# Supplementary Note: A Three-Helix Minibinder on a Helicase-Associated Domain

The target was a helicase-associated domain-containing protein; the chain used may be only one domain of it. The binder was a minibinder of 65 residues, folded as three helices with a short tail.

Target sequence: MHPGQLTLLAQLGRDPVPAPGSQAGGQLPARERAFRRGLAAARFFLEREGHLDVPQRHIETLDDGDHVRLGQWLSNVRRRRSALSPQRQEALAELGL

Starting binder sequence: SPPSKLSHRELQRFFLELLDIVERNPSMSREQVREFVERVGRSRGVSEEDIEEVVRFLIIIVFAN

Backbone model:
């Protein structure tokens, strides 16, 4: 499975960065990266557990080794829901939040 | 061989790998992201159901600004 995919990934990942103003993925602002990681962790918990009643102290470990304090993250987004952008509110709604 | 349904762990790894690539190519449109995930998933024998789940959630995450 793994070796055959390198050609497509290499074509996309090796292409010059032709678009001016493109941002490298590893240079995302920490806040933006944290929100995406929170959404991913919440989705992975939901897929595994079937619900998002996550204990406050729960830490979700992603397969890339990153640790997300998912319980705290969920508490924060629930509290601040109306202050989030419409796009972020919709992303939470897609998870059933 | 026929397409296969990924385990939760395989799906997570697939998703995170593709997210990294899309973040390195921030000018991609929603349609380009869909086409990219479909091409990679099909070349790896991933089921259409799993491909669609990855497409849908990846678009949600990347474009939730």
């Amino acid at each position: 499975m793994h070796p055959g995919q390198l050609t497509l990934l290499a074509q996309l990942g090796r292409d010059p960065v032709p678009a001016p103003g493109s941002q490298a993925g590893g240079q995302l602002p920490a806040r933006e990266r944290a929100f995406r990681r929170g959404l991913a962790a919440a989705r992975f918990f939901l897929e595994r557990e079937g619900h998002l009643d996550v204990p406050q102290r729960h830490i979700e470990t992603l397969d890339d080794g990153d640790h997300v304090r998912l319980g705290q993250w969920l508490s924060n987004v629930r509290r601040r829901r109306s202050a989030l952008s419409p796009q972020r509110q919709e992303a939470l709604a897609e998870l059933g939040l | 061989s026929p397409p296969s349904k990924l385990s939760h762990r395989e799906l997570q790894r697939f998703f995170l790998e593709l997210l990294d690539i899309v973040e390195r190519n921030p000018s991609m449109s929603r349609e380009q992201v869909r086409e990219f995930v479909e091409r990679v998933g099909r070349s790896r024998g991933v089921s259409e159901e799993d491909i669609e789940e990855v497409v849908r959630f990846l678009i949600i995450i990347v474009f939730a600004n």

The site was mostly helical. It combined a greasy surface (L9, L12, L39, A40, F44, A91, L95) with basic residues (R33, R36, R37, R43, R88) and acidic ones (E47, D63, D64, E94). In the starting pose, helix 1 of the binder lay along F44, L62, D63 and R36, helix 2 reached L9, and helix 3 covered L39, A40, R43 and E94, with the tail near R88.

Poses and binding changes alike were computed with a structure prediction model; nothing was measured in the lab. Each mutant was built on the running best, which was replaced only when predicted binding improved.

## Around R36 and R43 of the target

The first mutant carried two changes, E23N in helix 1 and V62Q in helix 3. E23 had touched target L28 and formed a salt bridge with target R36, while the backbone of V62 had hydrogen-bonded to that same arginine. Grafting E23N and V62Q onto the running best was predicted to loosen its grip on the target severely. No reliable pose came with this mutant, so new contacts cannot be described. Asparagine has no charge to offer R36, which may have contributed, but the pair was not separated.

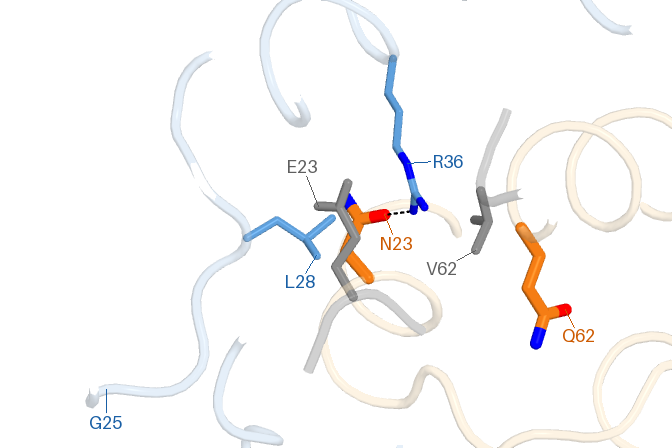
Close-up of E23N and V62Q near target residues G25, L28 and R36, with the old side chains in gray, the new ones in orange and the target in blue. Here and below, any dashes link polar atoms that lie close in one sampled model; the text counts only contacts that most of the models share.

The next mutant paired E53D with V54M, both in helix 3. E53 had formed a salt bridge with target R43 while sitting close to the like-charged E47; V54 had no steady contact with the target. Taken together, the two changes may well let the binder hold the target more tightly than the running best, by the model's estimate, and this mutant became the running best. D53 kept both the salt bridge and the nearby E47, and M54 still touched nothing steadily. The pose shifted, bringing binder Q12 into a hydrogen bond with target E47 and A64 against target Q87. The contacts do not show which change mattered.

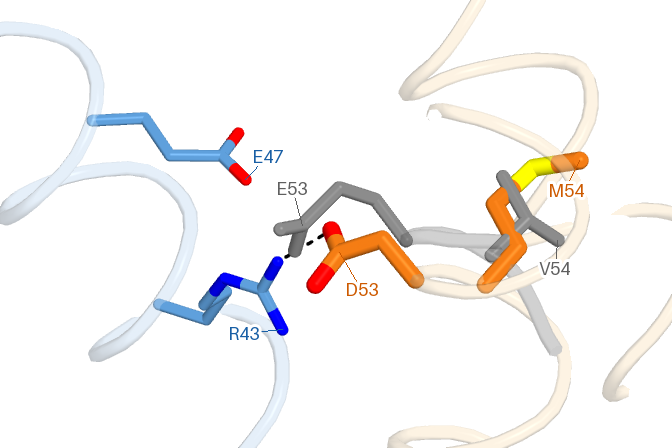
Close-up of E53D and V54M, with target residues R43 and E47.

## The F44 surface and the second helix

F15Y in helix 1 and F63M near the end of helix 3 came next. F15 had rested against target F44, and F63 had made only marginal contact with target Q87. The F15Y and F63M variant was thought to leave this binder far less able to bind the target. The model gave no dependable pose. Tyrosine adds a polar hydroxyl where a purely greasy ring had been, a possible cost, though F63M may share the blame.

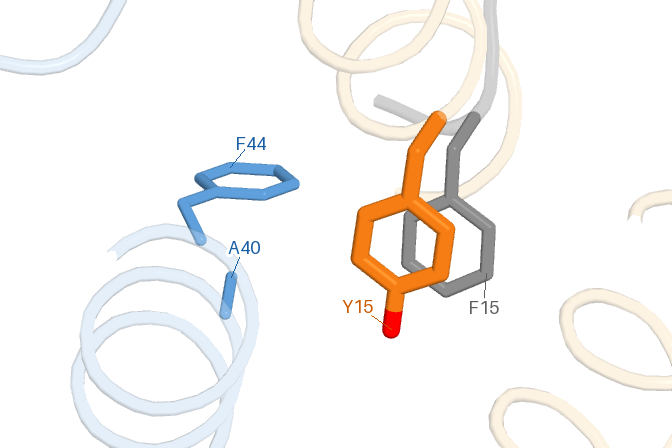
Close-up of F15Y, with target residues A40 and F44.

E35I altered helix 2 at a residue with no steady target contact. Per the model, binding after E35I, relative to the running best, moved neither up nor down, and the running best stayed in place. The pose shifted somewhat, but I35 made no steady contact either, which fits a position that matters little to the interface.

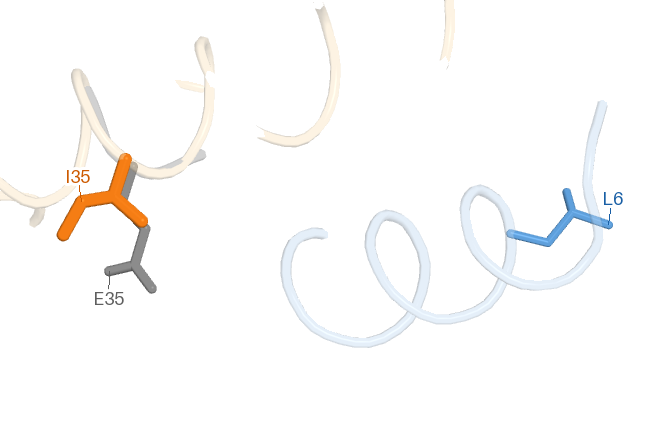
Close-up of E35I, with target residue L6.

Q12M returned to helix 1. Q12 had lain against target F44 and hydrogen-bonded with target E47. It was the Q12M variant whose binding was assessed here, and that binding was predicted to be much weaker than that of the running best. M12 still covered F44 and also touched target D63, but the hydrogen bond was gone. Methionine probably suited this spot poorly because it cannot answer the polar and acidic groups beside F44.

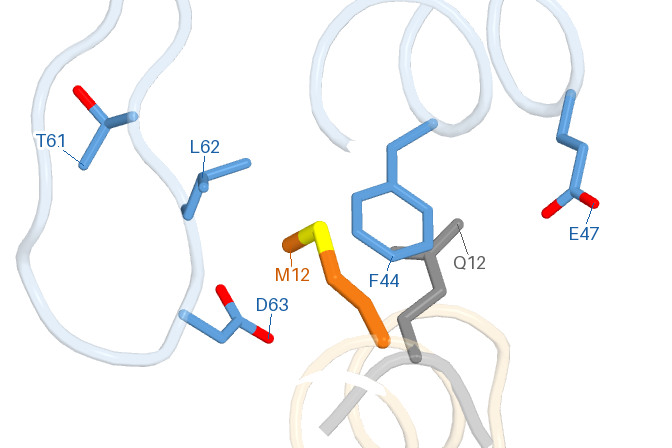
Close-up of Q12M, with target residues F44, E47, T61, L62 and D63.

## The tail and the core of helix 3

A64L enlarged a residue in the tail. A64 had fitted against target Q87 and R88. According to the prediction, A64L made the binder much worse at holding the target. L64 had only a glancing contact with Q87 and E90, and the neighboring N65 lost its backbone hydrogen bond to target S85. The bulkier side chain may simply have pushed the tail away.

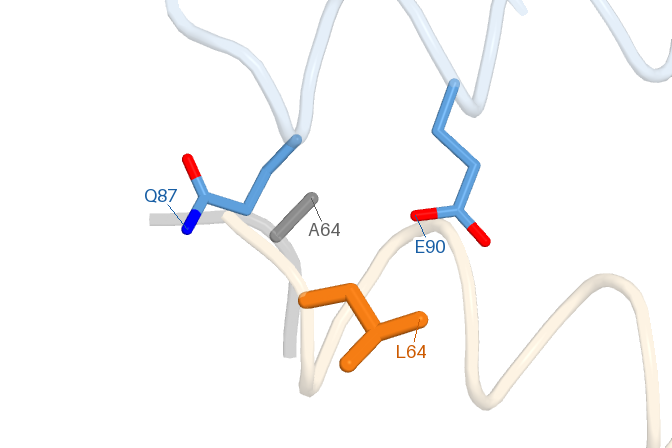
Close-up of A64L, with the old binder laid onto the new pose and target residues Q87 and E90 drawn.

Another mutant combined R9Y in helix 1 with I61A in helix 3. R9 had lain against target D63; I61 had covered target L39, and its backbone had hydrogen-bonded to target R36. Grafting R9Y and I61A onto the running best was expected to loosen its grip on the target greatly. No trustworthy pose was available. The mutant gave up both a positive charge near D63 and much of a greasy side chain near L39, and either loss could have hurt.

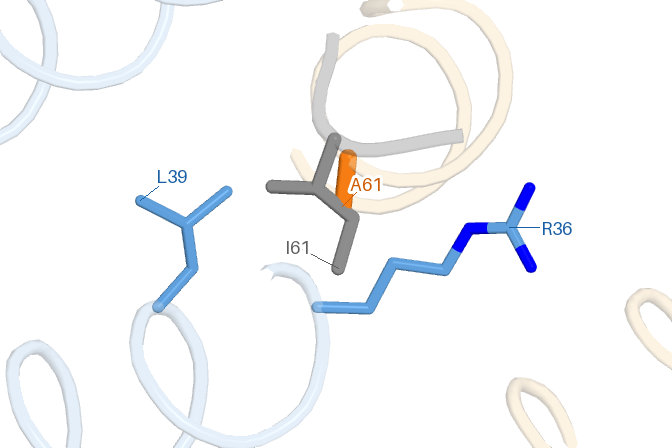
Close-up of I61A, with target residues R36 and L39.

## Helix 1 against F44, L62 and D63

L16R placed a charge in the middle of helix 1, where L16 had covered target F44, L62 and D64. Taken alone, the L16R variant may well bind the target far less tightly than the running best, according to the model. R16 formed a salt bridge with target D66 and still touched L62, but it lost F44 and came close to the like-charged R33 and R37. Binder R9 and R13 also lost their contacts with D63. Burying a charge beside a greasy patch and two arginines likely outweighed the new salt bridge.

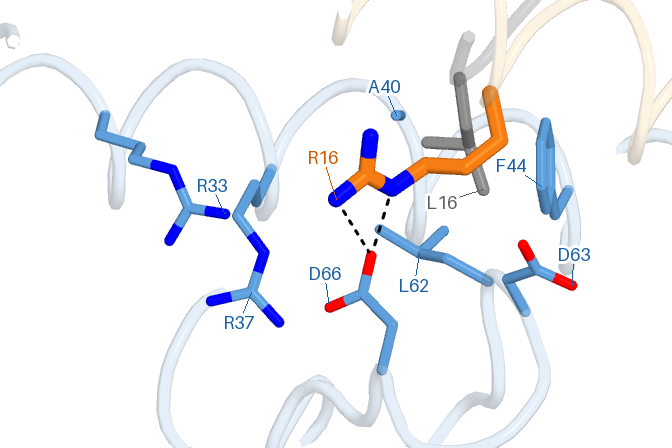
Close-up of L16R, with target residues R33, R37, A40, F44, L62, D63 and D66.

F15M and Q32T were then tested together. F15 had again rested on target F44, whereas Q32, in helix 2, had no steady target contact. The F15M and Q32T variant was thought to leave this binder far less able to bind the target. M15 kept F44 and added target R43, T32 touched nothing steadily, and L16 lost its contact with target D64. These modest shifts do not explain so large a predicted drop.

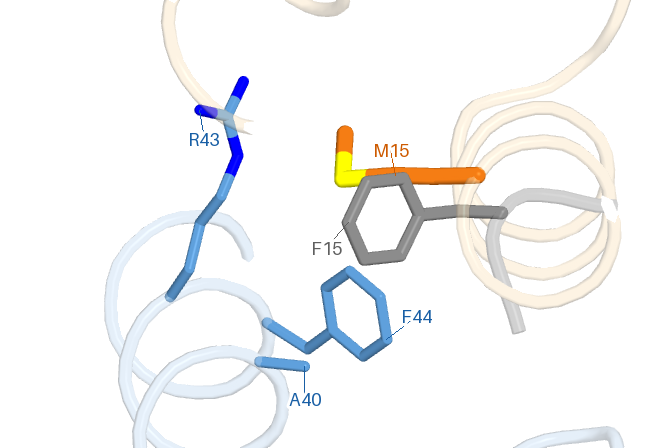
Close-up of F15M, with target residues A40, R43 and F44.

Q12R revisited the residue that touched target F44 and hydrogen-bonded with E47. Per the model, binding after Q12R, relative to the running best, moved upward, and R12 was carried forward. R12 kept its contact with F44 and gained a salt bridge with target D63 in place of the E47 hydrogen bond. Elsewhere, binder D20 paired with target R37. A long side chain with a positive charge probably suited a spot shared by an aromatic ring and an acid.

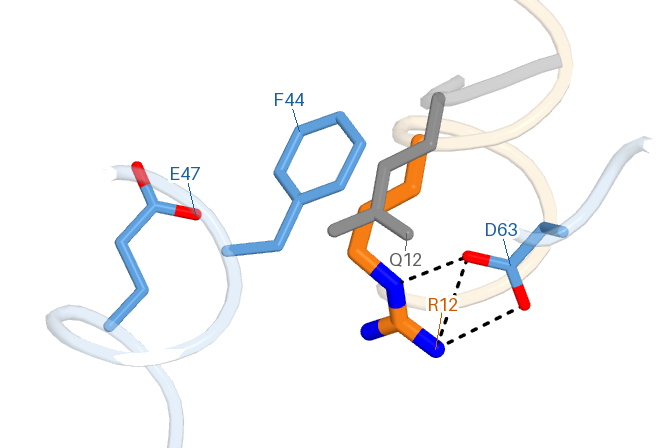
Close-up of Q12R, with target residues F44, E47 and D63.

## The flank of helix 1 and the outer faces of helices 2 and 3

R9L and L19Y both fell in helix 1. R9 had formed a salt bridge with target D63, and L19 had rested on target R36. It was the double mutant whose binding was assessed here, and that binding was predicted to be much weaker than that of the running best. The model offered no firm pose. Leucine cannot pair with D63, a plausible part of the loss, but the effect of L19Y cannot be separated from it.

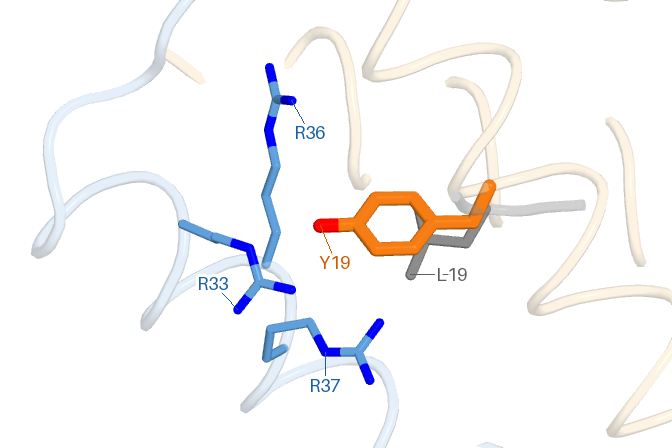
Close-up of L19Y, with target residues R33, R36 and R37.

F63I changed a helix 3 residue that had only grazed target Q87. According to the prediction, F63I made the binder worse at holding the target. I63 grazed Q87 just as before, but the pose shifted: D53 lost its salt bridge with target R43, and F57 lost target A40. The harm therefore seems indirect, perhaps because the smaller side chain let helix 3 settle differently.

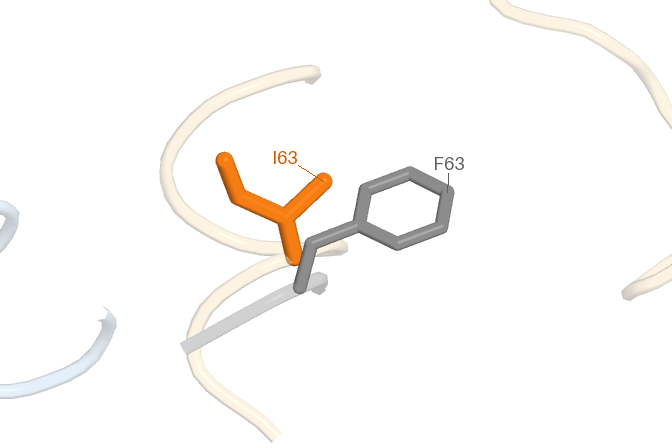
Close-up of F63I, where no target residue lies close enough to be drawn.

R39M replaced a helix 2 residue that had no steady target contact. Grafting R39M onto the running best was predicted to leave its grip on the target unchanged, so R39 stayed. M39 did reach target M1 and L9, and nearby binder residues touched target L8 and L12. Why these added greasy contacts brought no predicted gain is not clear from the pose.

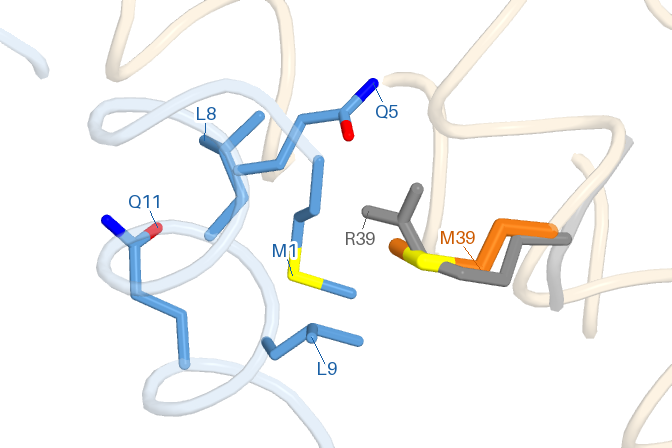
Close-up of R39M, with target residues M1, Q5, L8, L9 and Q11.

## Charges facing R36 and D63

E23D shortened the acidic side chain that touched target L28 and formed a salt bridge with target R36. Taken alone, the E23D variant may well bind the target more tightly than the running best, by the model's reckoning, and it became the running best. D23 kept L28 and the salt bridge and now also touched target R33, while binder V62 came to rest on R36. Keeping a negative charge among these arginines probably mattered, though the contacts do not fully explain the gain from a shorter acid.

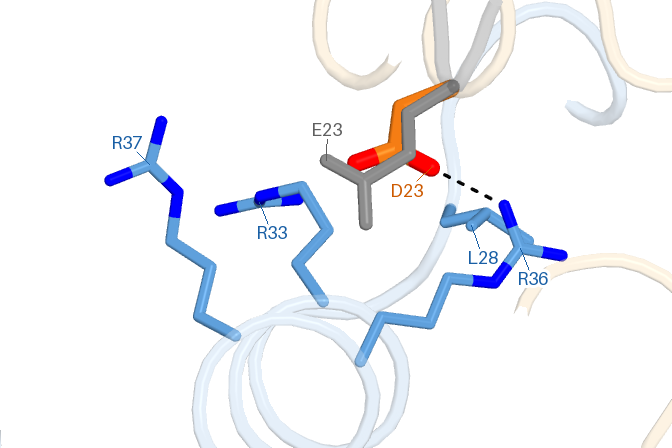
Close-up of E23D, with target residues L28, R33, R36 and R37.

R13F and E17P were introduced together in helix 1. R13 had lain against target D63, and E17 had no steady target contact. The R13F and E17P variant was thought to leave this binder far less able to bind the target. F13 still touched D63, but R9 lost its salt bridge there, and R12 moved close to the like-charged target R48. Proline tends to disrupt helices, so E17P may have disturbed this one, although R13F also removed a positive charge beside D63.

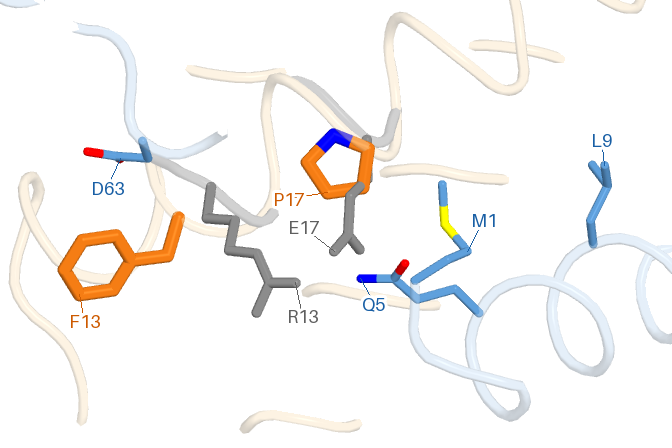
Close-up of R13F and E17P, with target residues M1, Q5, L9 and D63.

V62E altered the helix 3 residue that rested on target R36 and hydrogen-bonded to it through its backbone. Per the model, binding after V62E, relative to the running best, moved sharply downward. E62 formed a salt bridge with R36, but the backbone hydrogen bond was lost, as was the one from A64 to target R88. The new charge pairing evidently did not make up for the disturbed end of helix 3 in the model.

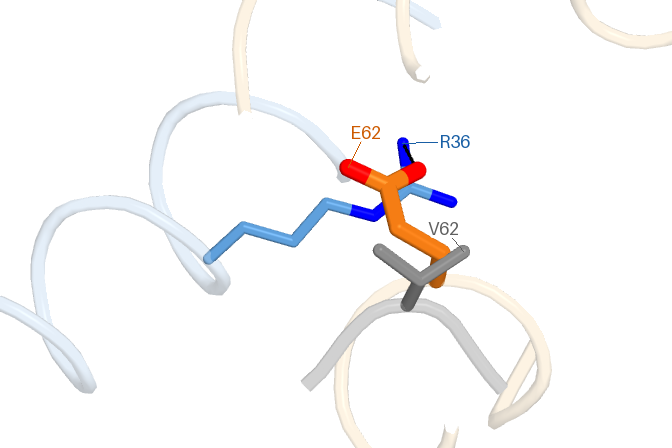
Close-up of V62E, with target residue R36.

## Where helix 3 meets the tail

The last mutant joined I60V in helix 3 to A64Q in the tail. I60 had covered target A91 and E94; A64 had touched target Q87 and R88, with a backbone hydrogen bond to R88. It was this double mutant whose binding was assessed here, and that binding was predicted to be weaker than that of the running best. V60 kept its contacts and gained a backbone hydrogen bond to Q87. Q64, however, lost R88, and the backbone hydrogen bonds from V62 to R36 and from N65 to S85 disappeared. The larger residue at 64 may have unsettled the tail, though I60V could have contributed.

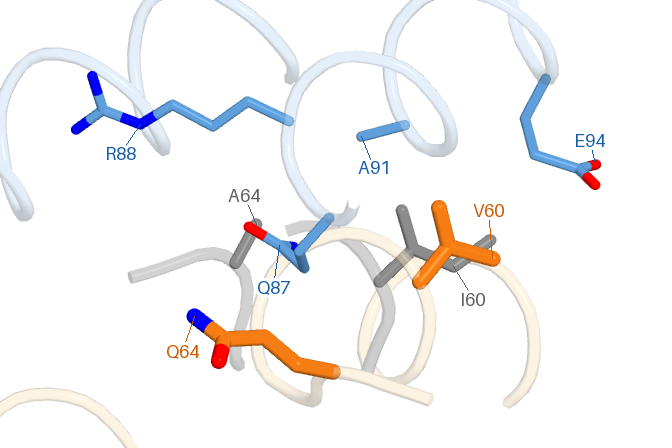
Close-up of I60V and A64Q, with target residues Q87, R88, A91 and E94.

## The final interface and what the target wants

The overall best was the E23D mutant, which also carried Q12R, E53D and V54M. It was predicted to bind far better than the starting binder.

Final binder sequence: SPPSKLSHRELRRFFLELLDIVDRNPSMSREQVREFVERVGRSRGVSEEDIEDMVRFLIIIVFAN

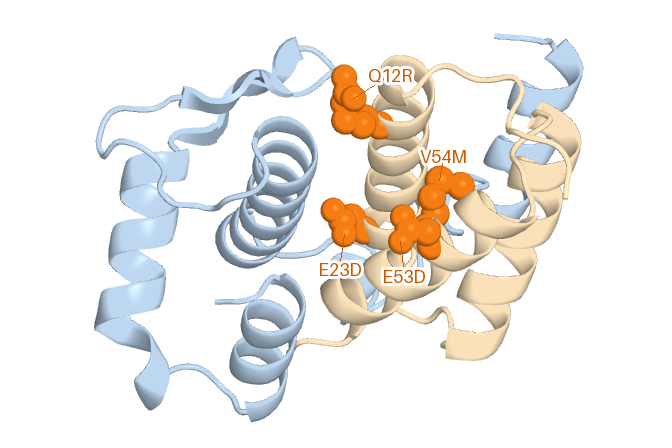
The whole final complex, with the target in pale blue, the binder in pale orange and the side chains that differ from the start as orange spheres.

The predictions favor a binder that matches charge on the rims of this site and stays greasy in the middle. Near target D63, they favor arginine at position 12, where glutamine ranked lower and methionine much lower. Arginine at 9 and 13 fits the same pattern, but their replacements were tested only in pairs. Facing target R36 and R43, the favored side chains are short acids at 23 and 53; at 53, the benefit cannot be separated from V54M.

Between these charges, leucine at 16 suits F44 and L62, and an arginine there is best avoided. Phenylalanine at 15 also appears worth keeping, although both replacements came with a second change. On helix 3, F57, I60 and I61 cover the greasy surface around L39, A40, A91 and L95. Position 62 favors valine over glutamate and perhaps over glutamine, while F63 seems to support the pose despite its slight contact.

In the tail, a small residue at 64 is favored: leucine was predicted to be harmful alone, and glutamine ranked lower alongside I60V. Positions 35 and 39 on helix 2 appear tolerant, so changes there promise little. Above all, the predictions advise against trading an established backbone hydrogen bond or greasy contact for a single new salt bridge.